Interviewer: The target is an antitermination protein from Enterobacterales, with this sequence: MHDMYEVLDRWGAWAAADNSGVDWQPIAAGFKGLLPHGKKIRLQCDDDEGIMIDGCVARLYKYKPDEYELIIAHFVIGISLRSIAKRRRCSDGTIRKQLQTALGFINGVMYMLK

The starting binder is this nanobody: QVQLVESGGGLVQPGGSLRLSCAASGFTLSDYIMIWVRQAPGKGPEWIAYIGRDLSYIRDDSTKGRFTISRDNAKNTLYLQMTSLKPEDTALYYCARIGYVRVGSLYRGPGTQVTVSS

Backbone model:
Amino acid sequence: MHDMYEVLDRWGAWAAADNSGVDWQPIAAGFKGLLPHGKKIRLQCDDDEGIMIDGCVARLYKYKPDEYELIIAHFVIGISLRSIAKRRRCSDGTIRKQLQTALGFINGVMYMLK
Amino acid sequence: QVQLVESGGGLVQPGGSLRLSCAASGFTLSDYIMIWVRQAPGKGPEWIAYIGRDLSYIRDDSTKGRFTISRDNAKNTLYLQMTSLKPEDTALYYCARIGYVRVGSLYRGPGTQVTVSS
Repeated sequence: MHDMYEVLDRWGAWAAADNSGVDWQPIAAGFKGLLPHGKKIRLQCDDDEGIMIDGCVARLYKYKPDEYELIIAHFVIGISLRSIAKRRRCSDGTIRKQLQTALGFINGVMYMLK
Repeated sequence: QVQLVESGGGLVQPGGSLRLSCAASGFTLSDYIMIWVRQAPGKGPEWIAYIGRDLSYIRDDSTKGRFTISRDNAKNTLYLQMTSLKPEDTALYYCARIGYVRVGSLYRGPGTQVTVSS
């Protein structure tokens, strides 16, 4: 059993970095240079894995938009789970449970695609 | 067809206030994660505020509690209220939409200039 938190952490670093040959849409500049990355070096997944996980996360948007926002806010933007909990006016435990549900969904989609 | 147009910038004295607007067209603003970004002359861009469906967040290390993000869904418009402005807040300010199909995609407007000077 692999650690889905670490999988998404590497993906989030990949999504936030300017280090891929992936052709982003012409109008979209991507996150590179705009996000609060850089306080610490984060391990990144490769482009093939990044593209695959990106598609899995995008599917979450349609069915569970609150979980999608949690994934983007935490893994890509870098907002702490505690800060998210405060802003949503719920406990840290509630946010962590929601995160585990989101990670489970993404893991299930990844398994179906492999 | 996606457009973001910022307005409300200008020249203001230190300690003053401005409200920036970001008018969105071609999409429903409340369906997306939106951010405000600023870029000072000769510097790299810096995100300063985030708003999603039910989450908003101001980056405290850059604004020190002086900025507020909000939106008006009826007008499809995003706002950045700035108070106690300082010369170091001088920058081009623009809003950006985070993509939902490709997370790394970003649509942005041309920006509105804020200049804080005596």

Designer: All structures and binding outcomes here are computed predictions, not measurements.

Interviewer: Numbering each chain sequentially, the first design changes the binder's Asp31 to Phe and Ile33 to Lys, both in CDR1. What happens?

Designer: The pair is predicted to diminish binding sharply, so the starting design remains the current lead. There, Asp31 makes a backbone hydrogen bond with target Tyr61, and Ile33 rests against target Glu69 and Ile72. The variant has no reliable placement, so neither mutation can be blamed individually.

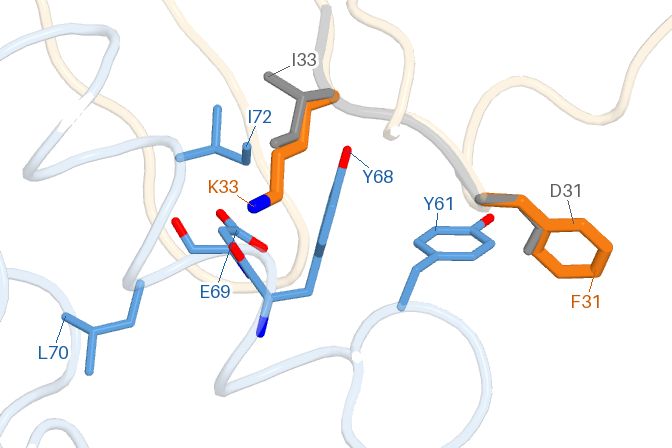
Asp31 to Phe and Ile33 to Lys are overlaid on the earlier pose near target Tyr61, Glu69 and Ile72, with old side chains gray, new ones orange and target residues blue. Throughout, dashed lines are the polar contacts of just the one model drawn; the text counts only contacts that most of the models share.

Interviewer: What about Asp54 to Thr with Tyr57 to Asn, in the binder's CDR2?

Designer: That design is inferior by the score. Binder Asp54 forms a salt bridge with target Arg88, though it sits near the like-charged Asp66 and Glu69, and Tyr57 covers target Ile79. Removing the charge or the ring could matter, but the new pose is too uncertain to tell.

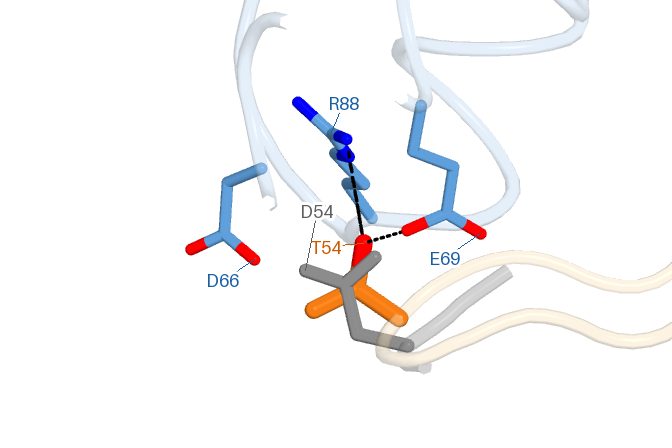
Binder Asp54 to Thr is shown beside target Asp66, Glu69 and Arg88.

Interviewer: And Ile98 to Leu, in CDR3?

Designer: It is predicted to boost binding and becomes the current lead. Both side chains touch target Phe31. Elsewhere, binder Val103 gains target Val76 and loses target Asp54, while binder Ile33 leaves Glu69. Leucine's different branching may let the loop settle better against this hydrophobic patch.

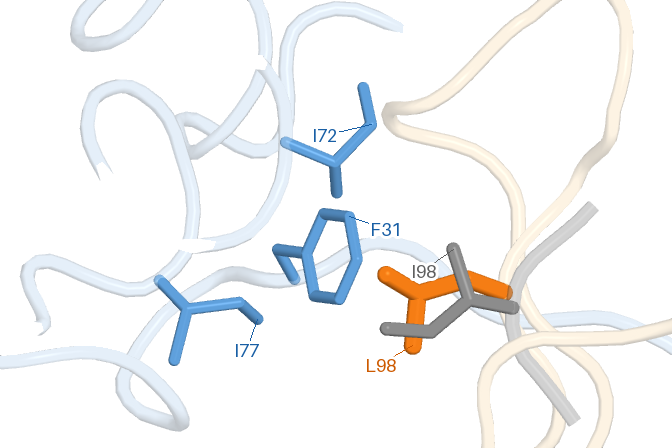
Ile98 to Leu is shown with target Phe31, Ile72 and Ile77.

Interviewer: With Leu98 carried forward, how does Tyr50 to Val in CDR2 fare?

Designer: It is far inferior by the score. Tyr50 hydrogen-bonds to target Glu69 and lies across Ala73, Ile77 and Ile79, whereas valine reaches only Ile77. The binder shifts, and its salt bridge to target Arg88 disappears. The site seems to need tyrosine's combination of a broad ring and a polar tip.

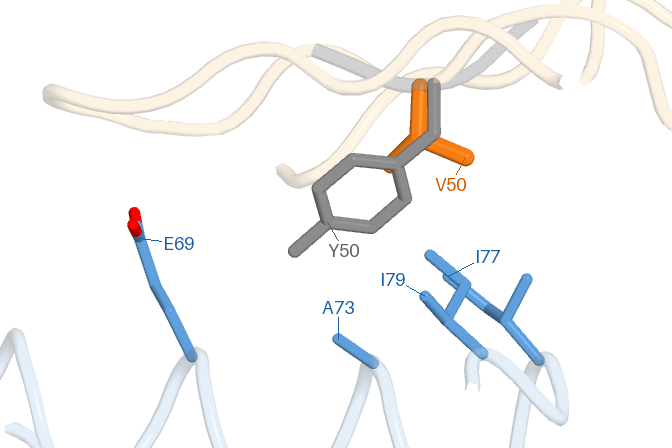
Tyr50 to Val is shown against target Glu69, Ala73, Ile77 and Ile79.

Interviewer: What does Val103 to Ile do in CDR3?

Designer: It is predicted to diminish binding. Isoleucine keeps valine's contacts with target Trp11 and Ile72, trades Val76 for Ala15, and adds a backbone hydrogen bond with target Asp54. Those exchanges don't clearly explain the decline.

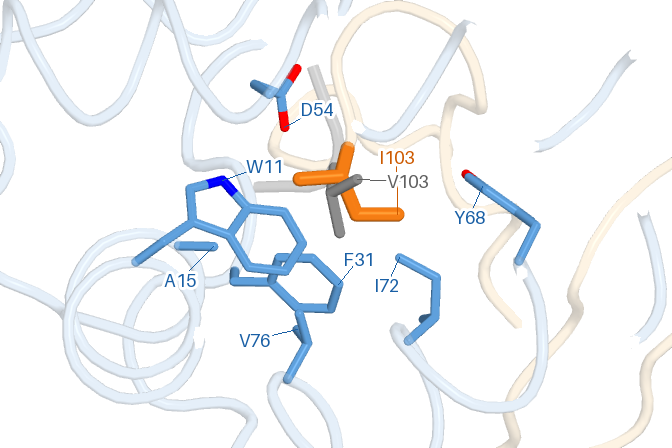
Val103 to Ile is shown among target Trp11, Ala15, Asp54, Ile72 and Val76.

Interviewer: And Gly52 to Tyr, in CDR2?

Designer: Predicted binding falls steeply. Glycine only grazes target Glu69. Tyrosine presses against it, but the pose moves, and binder Arg53 and Asp54 lose their backbone hydrogen bonds with that glutamate. Having no side chain here probably lets the loop approach closely.

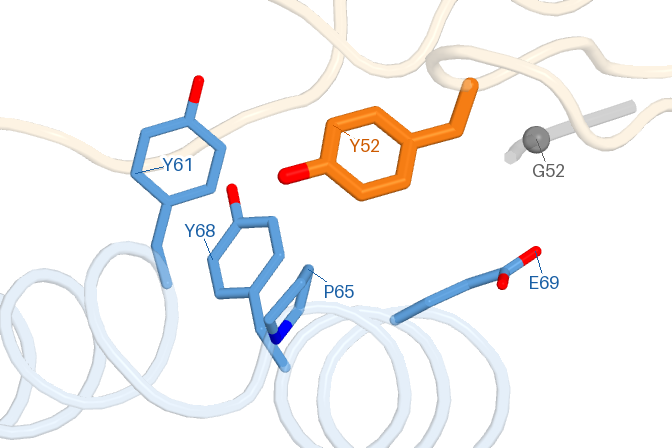
Gly52 to Tyr is shown near target Tyr61, Pro65, Tyr68 and Glu69.

Interviewer: How about Ile33 to Thr in CDR1 with Leu106 to Lys in CDR3?

Designer: By the score, that is far inferior. In the current lead, Ile33 touches target Ile72, while Leu106 lies against target Gly30 and Phe31 and bonds backbone to backbone with Ala29. No dependable pose emerges for the variant. Polar replacements plausibly suit these nonpolar contacts poorly.

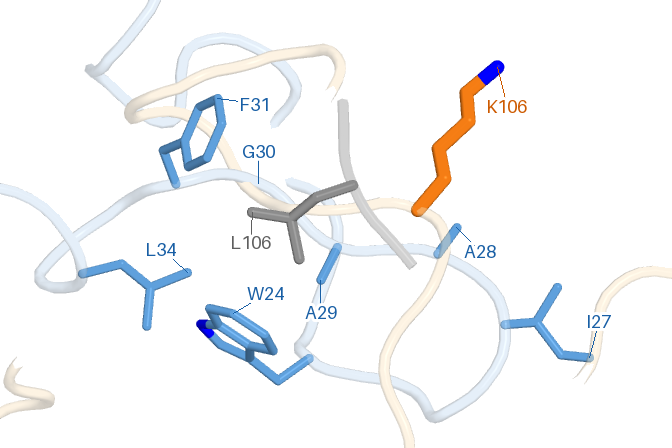
Leu106 to Lys is overlaid on the earlier pose near target Ala29, Gly30 and Phe31.

Interviewer: What comes of binder Asp54 to Glu with Arg102 to Tyr in CDR3?

Designer: Together they are predicted to diminish binding. Glu54 retains the salt bridge to target Arg88 but now meets Asp66 while staying near Glu69. Tyr102 gains a backbone hydrogen bond with target Asp54, which arginine only brushes. Crowding negative charges may be the cost, although the mutations aren't separated.

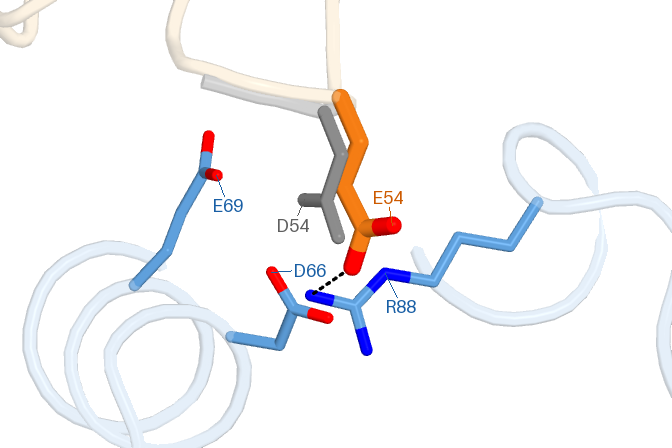
Binder Asp54 to Glu is shown with target Asp66, Glu69 and Arg88.

Interviewer: And binder Asp54 to Asn alone?

Designer: The score is essentially unchanged, so aspartate stays. Asparagine gives up the salt bridge to target Arg88, keeps the backbone bond with Glu69 and hydrogen-bonds to Asp66. That new bond and relief from charge repulsion may offset the lost attraction.

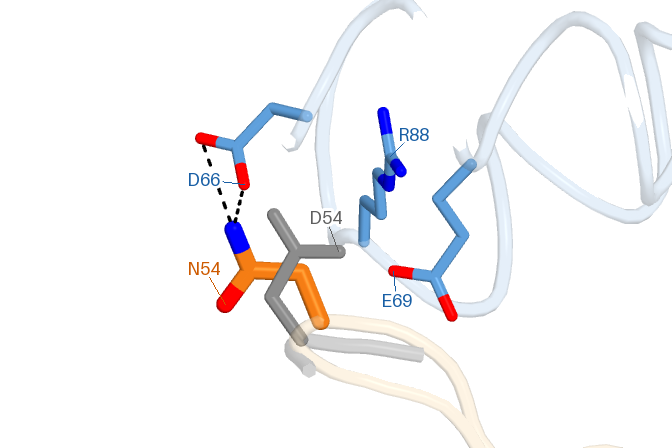
Binder Asp54 to Asn is shown beside target Asp66, Glu69 and Arg88.

Interviewer: Suppose Leu55 to Ile in CDR2 accompanies Val103 to Ile?

Designer: The design is inferior by the score. Leu55 touches target Ile84 and Arg87; Ile55 keeps Ile84, exchanges Arg87 for Arg88 and engages Glu69. Binder position 103 loses target Trp11 and Val76, retaining only Ile72. Since Val103 to Ile is unfavorable alone, Ile55 need not be responsible.

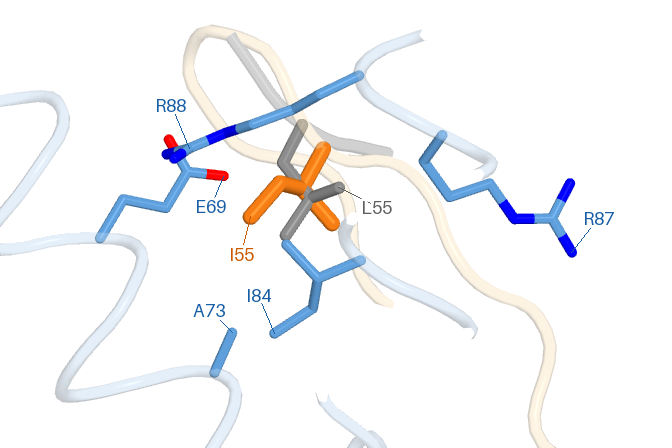
Leu55 to Ile is shown among target Glu69, Ile84, Arg87 and Arg88.

Interviewer: What about Tyr100 to Gly and Val103 to Asp, both in CDR3?

Designer: They are predicted to diminish binding greatly. Tyr100 leans on target Tyr61 and has a backbone hydrogen bond with Tyr68, while Val103 nestles among target Trp11, Ile72 and Val76. The variant cannot be placed reliably. Glycine may loosen the loop, and aspartate would bring a charge into largely hydrophobic surroundings.

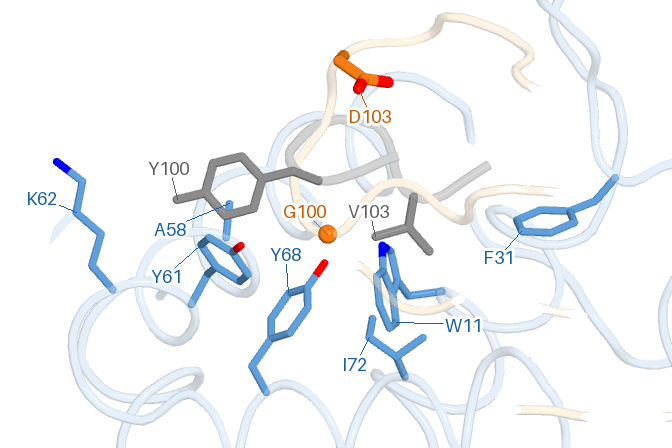
Tyr100 to Gly and Val103 to Asp are overlaid on the earlier pose near target Trp11, Tyr61, Tyr68 and Ile72.

Interviewer: And Tyr57 to Trp with Leu98 to Tyr?

Designer: That pair scores far below the current lead, where Tyr57 contacts target Ile79 and Ser83, and Leu98 contacts target Phe31. Either larger replacement might be hard to accommodate, but without a trustworthy pose that remains a guess.

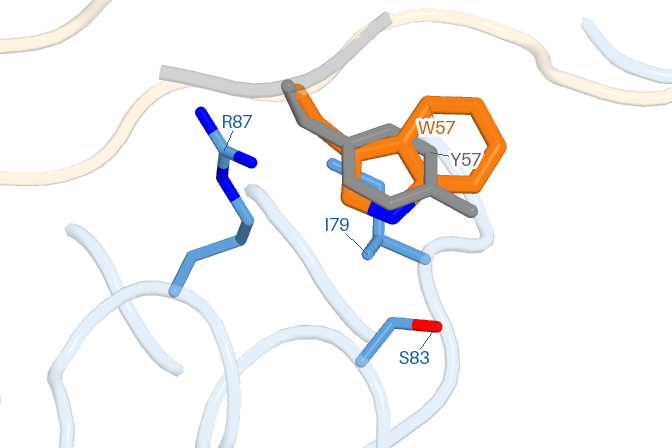
Tyr57 to Trp is overlaid on the earlier pose beside target Ile79, Ser83 and Arg87.

Interviewer: How does Tyr107 to Phe in CDR3 compare?

Designer: Predicted binding is about level, and the mutation isn't kept. Tyrosine touches target Ile27, while phenylalanine finds no consistent partner, suggesting that this contact contributes little.

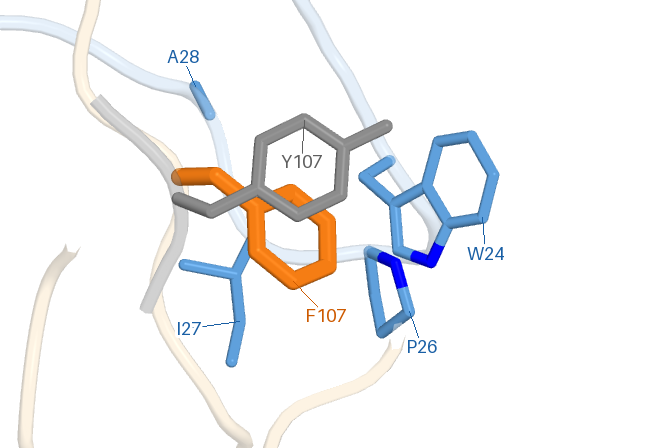
Tyr107 to Phe is shown near target Trp24, Pro26, Ile27 and Ala28.

Interviewer: What happens with Tyr100 to Arg plus Val103 to Ile?

Designer: This design is superior by the score and becomes the current lead. Arg100 preserves tyrosine's contacts and adds a hydrogen bond to target Tyr61. Ile103 keeps target Trp11, Ile72 and Val76 and also reaches target Asp54 and Tyr68. Because Ile103 alone is inferior, Arg100 makes the difference in this pairing, perhaps because its long stem packs while its tip donates a hydrogen bond.

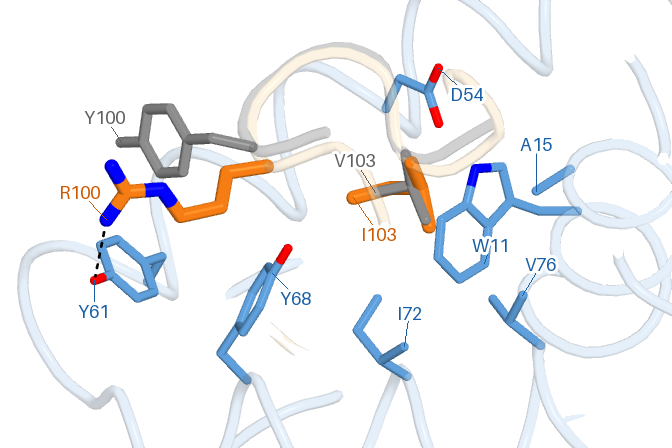
Tyr100 to Arg and Val103 to Ile are shown with target Trp11, Tyr61, Tyr68, Ile72 and Val76.

Interviewer: Building on that, what about Tyr57 to Asn and Tyr107 to Trp?

Designer: A large drop in binding is predicted. Tyr57 spans target Ile79, Ser83 and Arg87; asparagine keeps Ile79 and hydrogen-bonds to Arg87 but loses Ser83. Trp107 gives up tyrosine's contacts with target Ile27 and Ala28, and the binder shifts. New polar contacts apparently don't repay the lost packing.

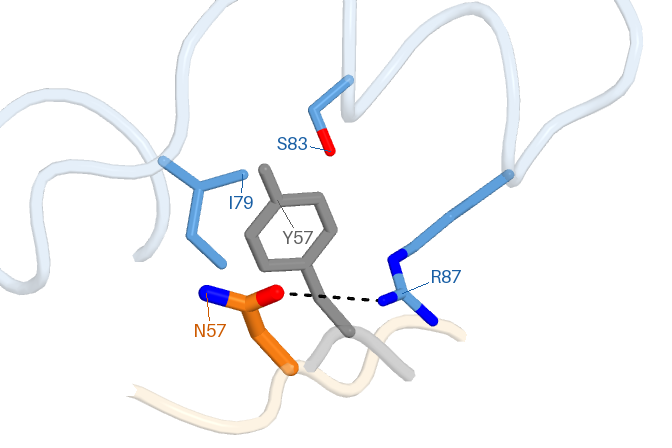
Tyr57 to Asn is shown against target Ile79, Ser83 and Arg87.

Interviewer: And Arg53 to Tyr in CDR2 with Ile103 to Gln?

Designer: They are predicted to boost binding, and both enter the current lead. Tyr53 keeps arginine's contact with target Pro65 and backbone bond with Glu69, and adds packing against Tyr61, Tyr68 and Glu69. Gln103 trades target Val76 for Val57 and hydrogen-bonds to Tyr68. Binder Arg102 also gains a hydrogen bond to target Ser20, and Leu98 reaches target Ile77. The ring's coverage and the amide's bond could both help, but their shares are unknown.

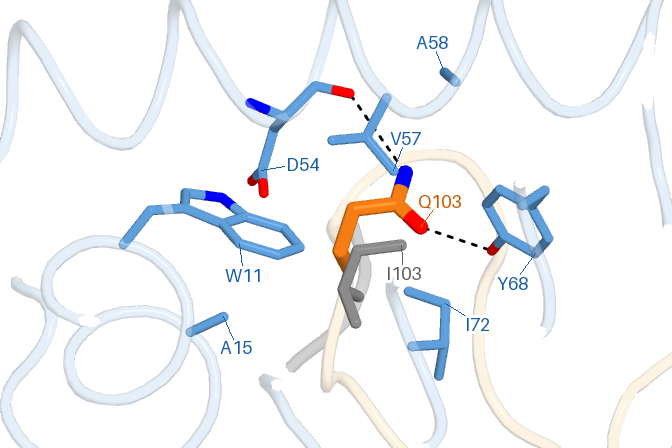
Ile103 to Gln is shown among target Trp11, Asp54, Val57, Tyr68 and Ile72.

Interviewer: What follows from Tyr57 to Val with Gly104 to Leu in CDR3?

Designer: The result is far inferior by the score. Valine retains target Ile79 but loses Ser83 and Arg87. Gly104 only skims target Ala15, Phe31 and Val76; leucine settles against Val76, and binder Arg102 loses its bond to Ser20. The missing ring, added bulk within the loop, or both could be responsible.

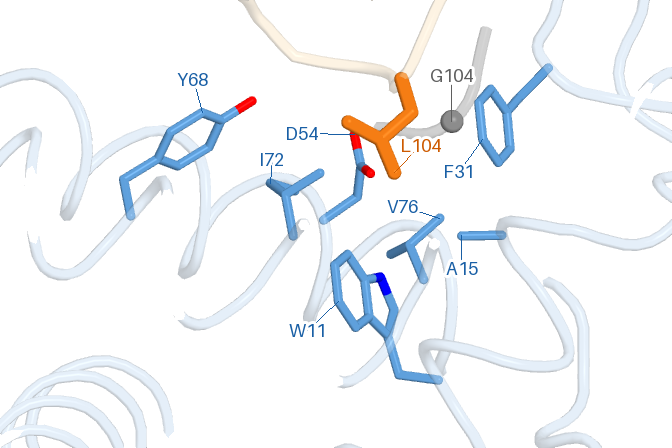
Gly104 to Leu is shown near target Ala15, Phe31 and Val76.

Interviewer: And Ser56 to Trp in CDR2 with Arg102 to Lys?

Designer: Predicted binding hardly changes, so neither is adopted. Trp56 keeps the backbone bond with target Arg87 but replaces serine's side-chain hydrogen bond with packing. Lys102 forms a salt bridge with target Asp18 in place of arginine's bond to Ser20. These trades may roughly cancel.

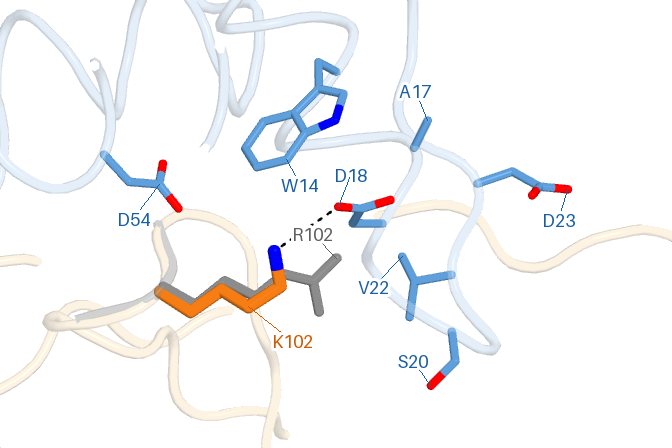
Arg102 to Lys is shown beside target Asp18 and Ser20.

Interviewer: Which design is best overall?

Designer: The one carrying Arg53 to Tyr, Ile98 to Leu, Tyr100 to Arg and Val103 to Gln. It is far superior to the start by the score, with a confidently predicted interface. Its sequence is: QVQLVESGGGLVQPGGSLRLSCAASGFTLSDYIMIWVRQAPGKGPEWIAYIGYDLSYIRDDSTKGRFTISRDNAKNTLYLQMTSLKPEDTALYYCARLGRVRQGSLYRGPGTQVTVSS

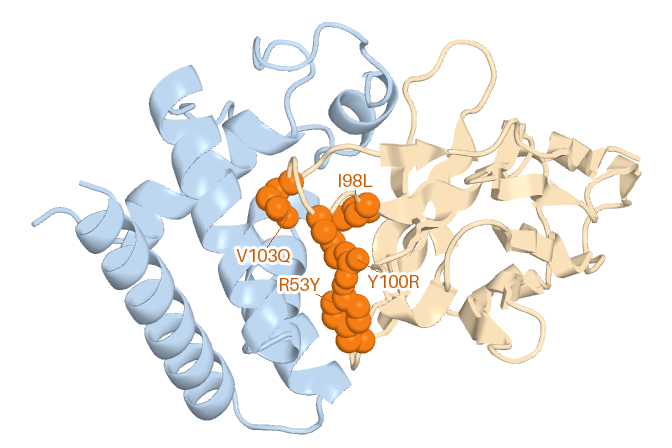
The whole final complex is shown with the target pale blue, the binder pale orange and side chains that differ from the start as orange spheres.

Interviewer: So what does this target want from a binder?

Designer: The predictions favor a CDR2 fitted closely around target Glu69, with Tyr50 supplying a ring and a hydrogen bond, and Gly52 leaving room. Binder Tyr53 covers the target's Tyr61 and Tyr68 patch, and Tyr57 covers target Ile79, Ser83 and Arg87. In CDR3, they favor leucine at 98, arginine at 100 against target Tyr61 and, alongside Tyr53, an uncharged glutamine at 103 that both packs and hydrogen-bonds. Binder Ile33 and Leu106 add nonpolar contacts, as do framework Val37, Pro45 and Trp47 around target Leu34.

Binder position 54 tolerates asparagine, 107 tolerates phenylalanine, and 56 and 102 accept tryptophan and lysine together. The clearest things to avoid are cutting Tyr50 down to valine and putting bulk at 52. With less certainty, because the evidence comes from paired mutations, the predictions also disfavor replacing Tyr57, making 33 or 106 polar, putting an acid at 103, and enlarging 98 or 104.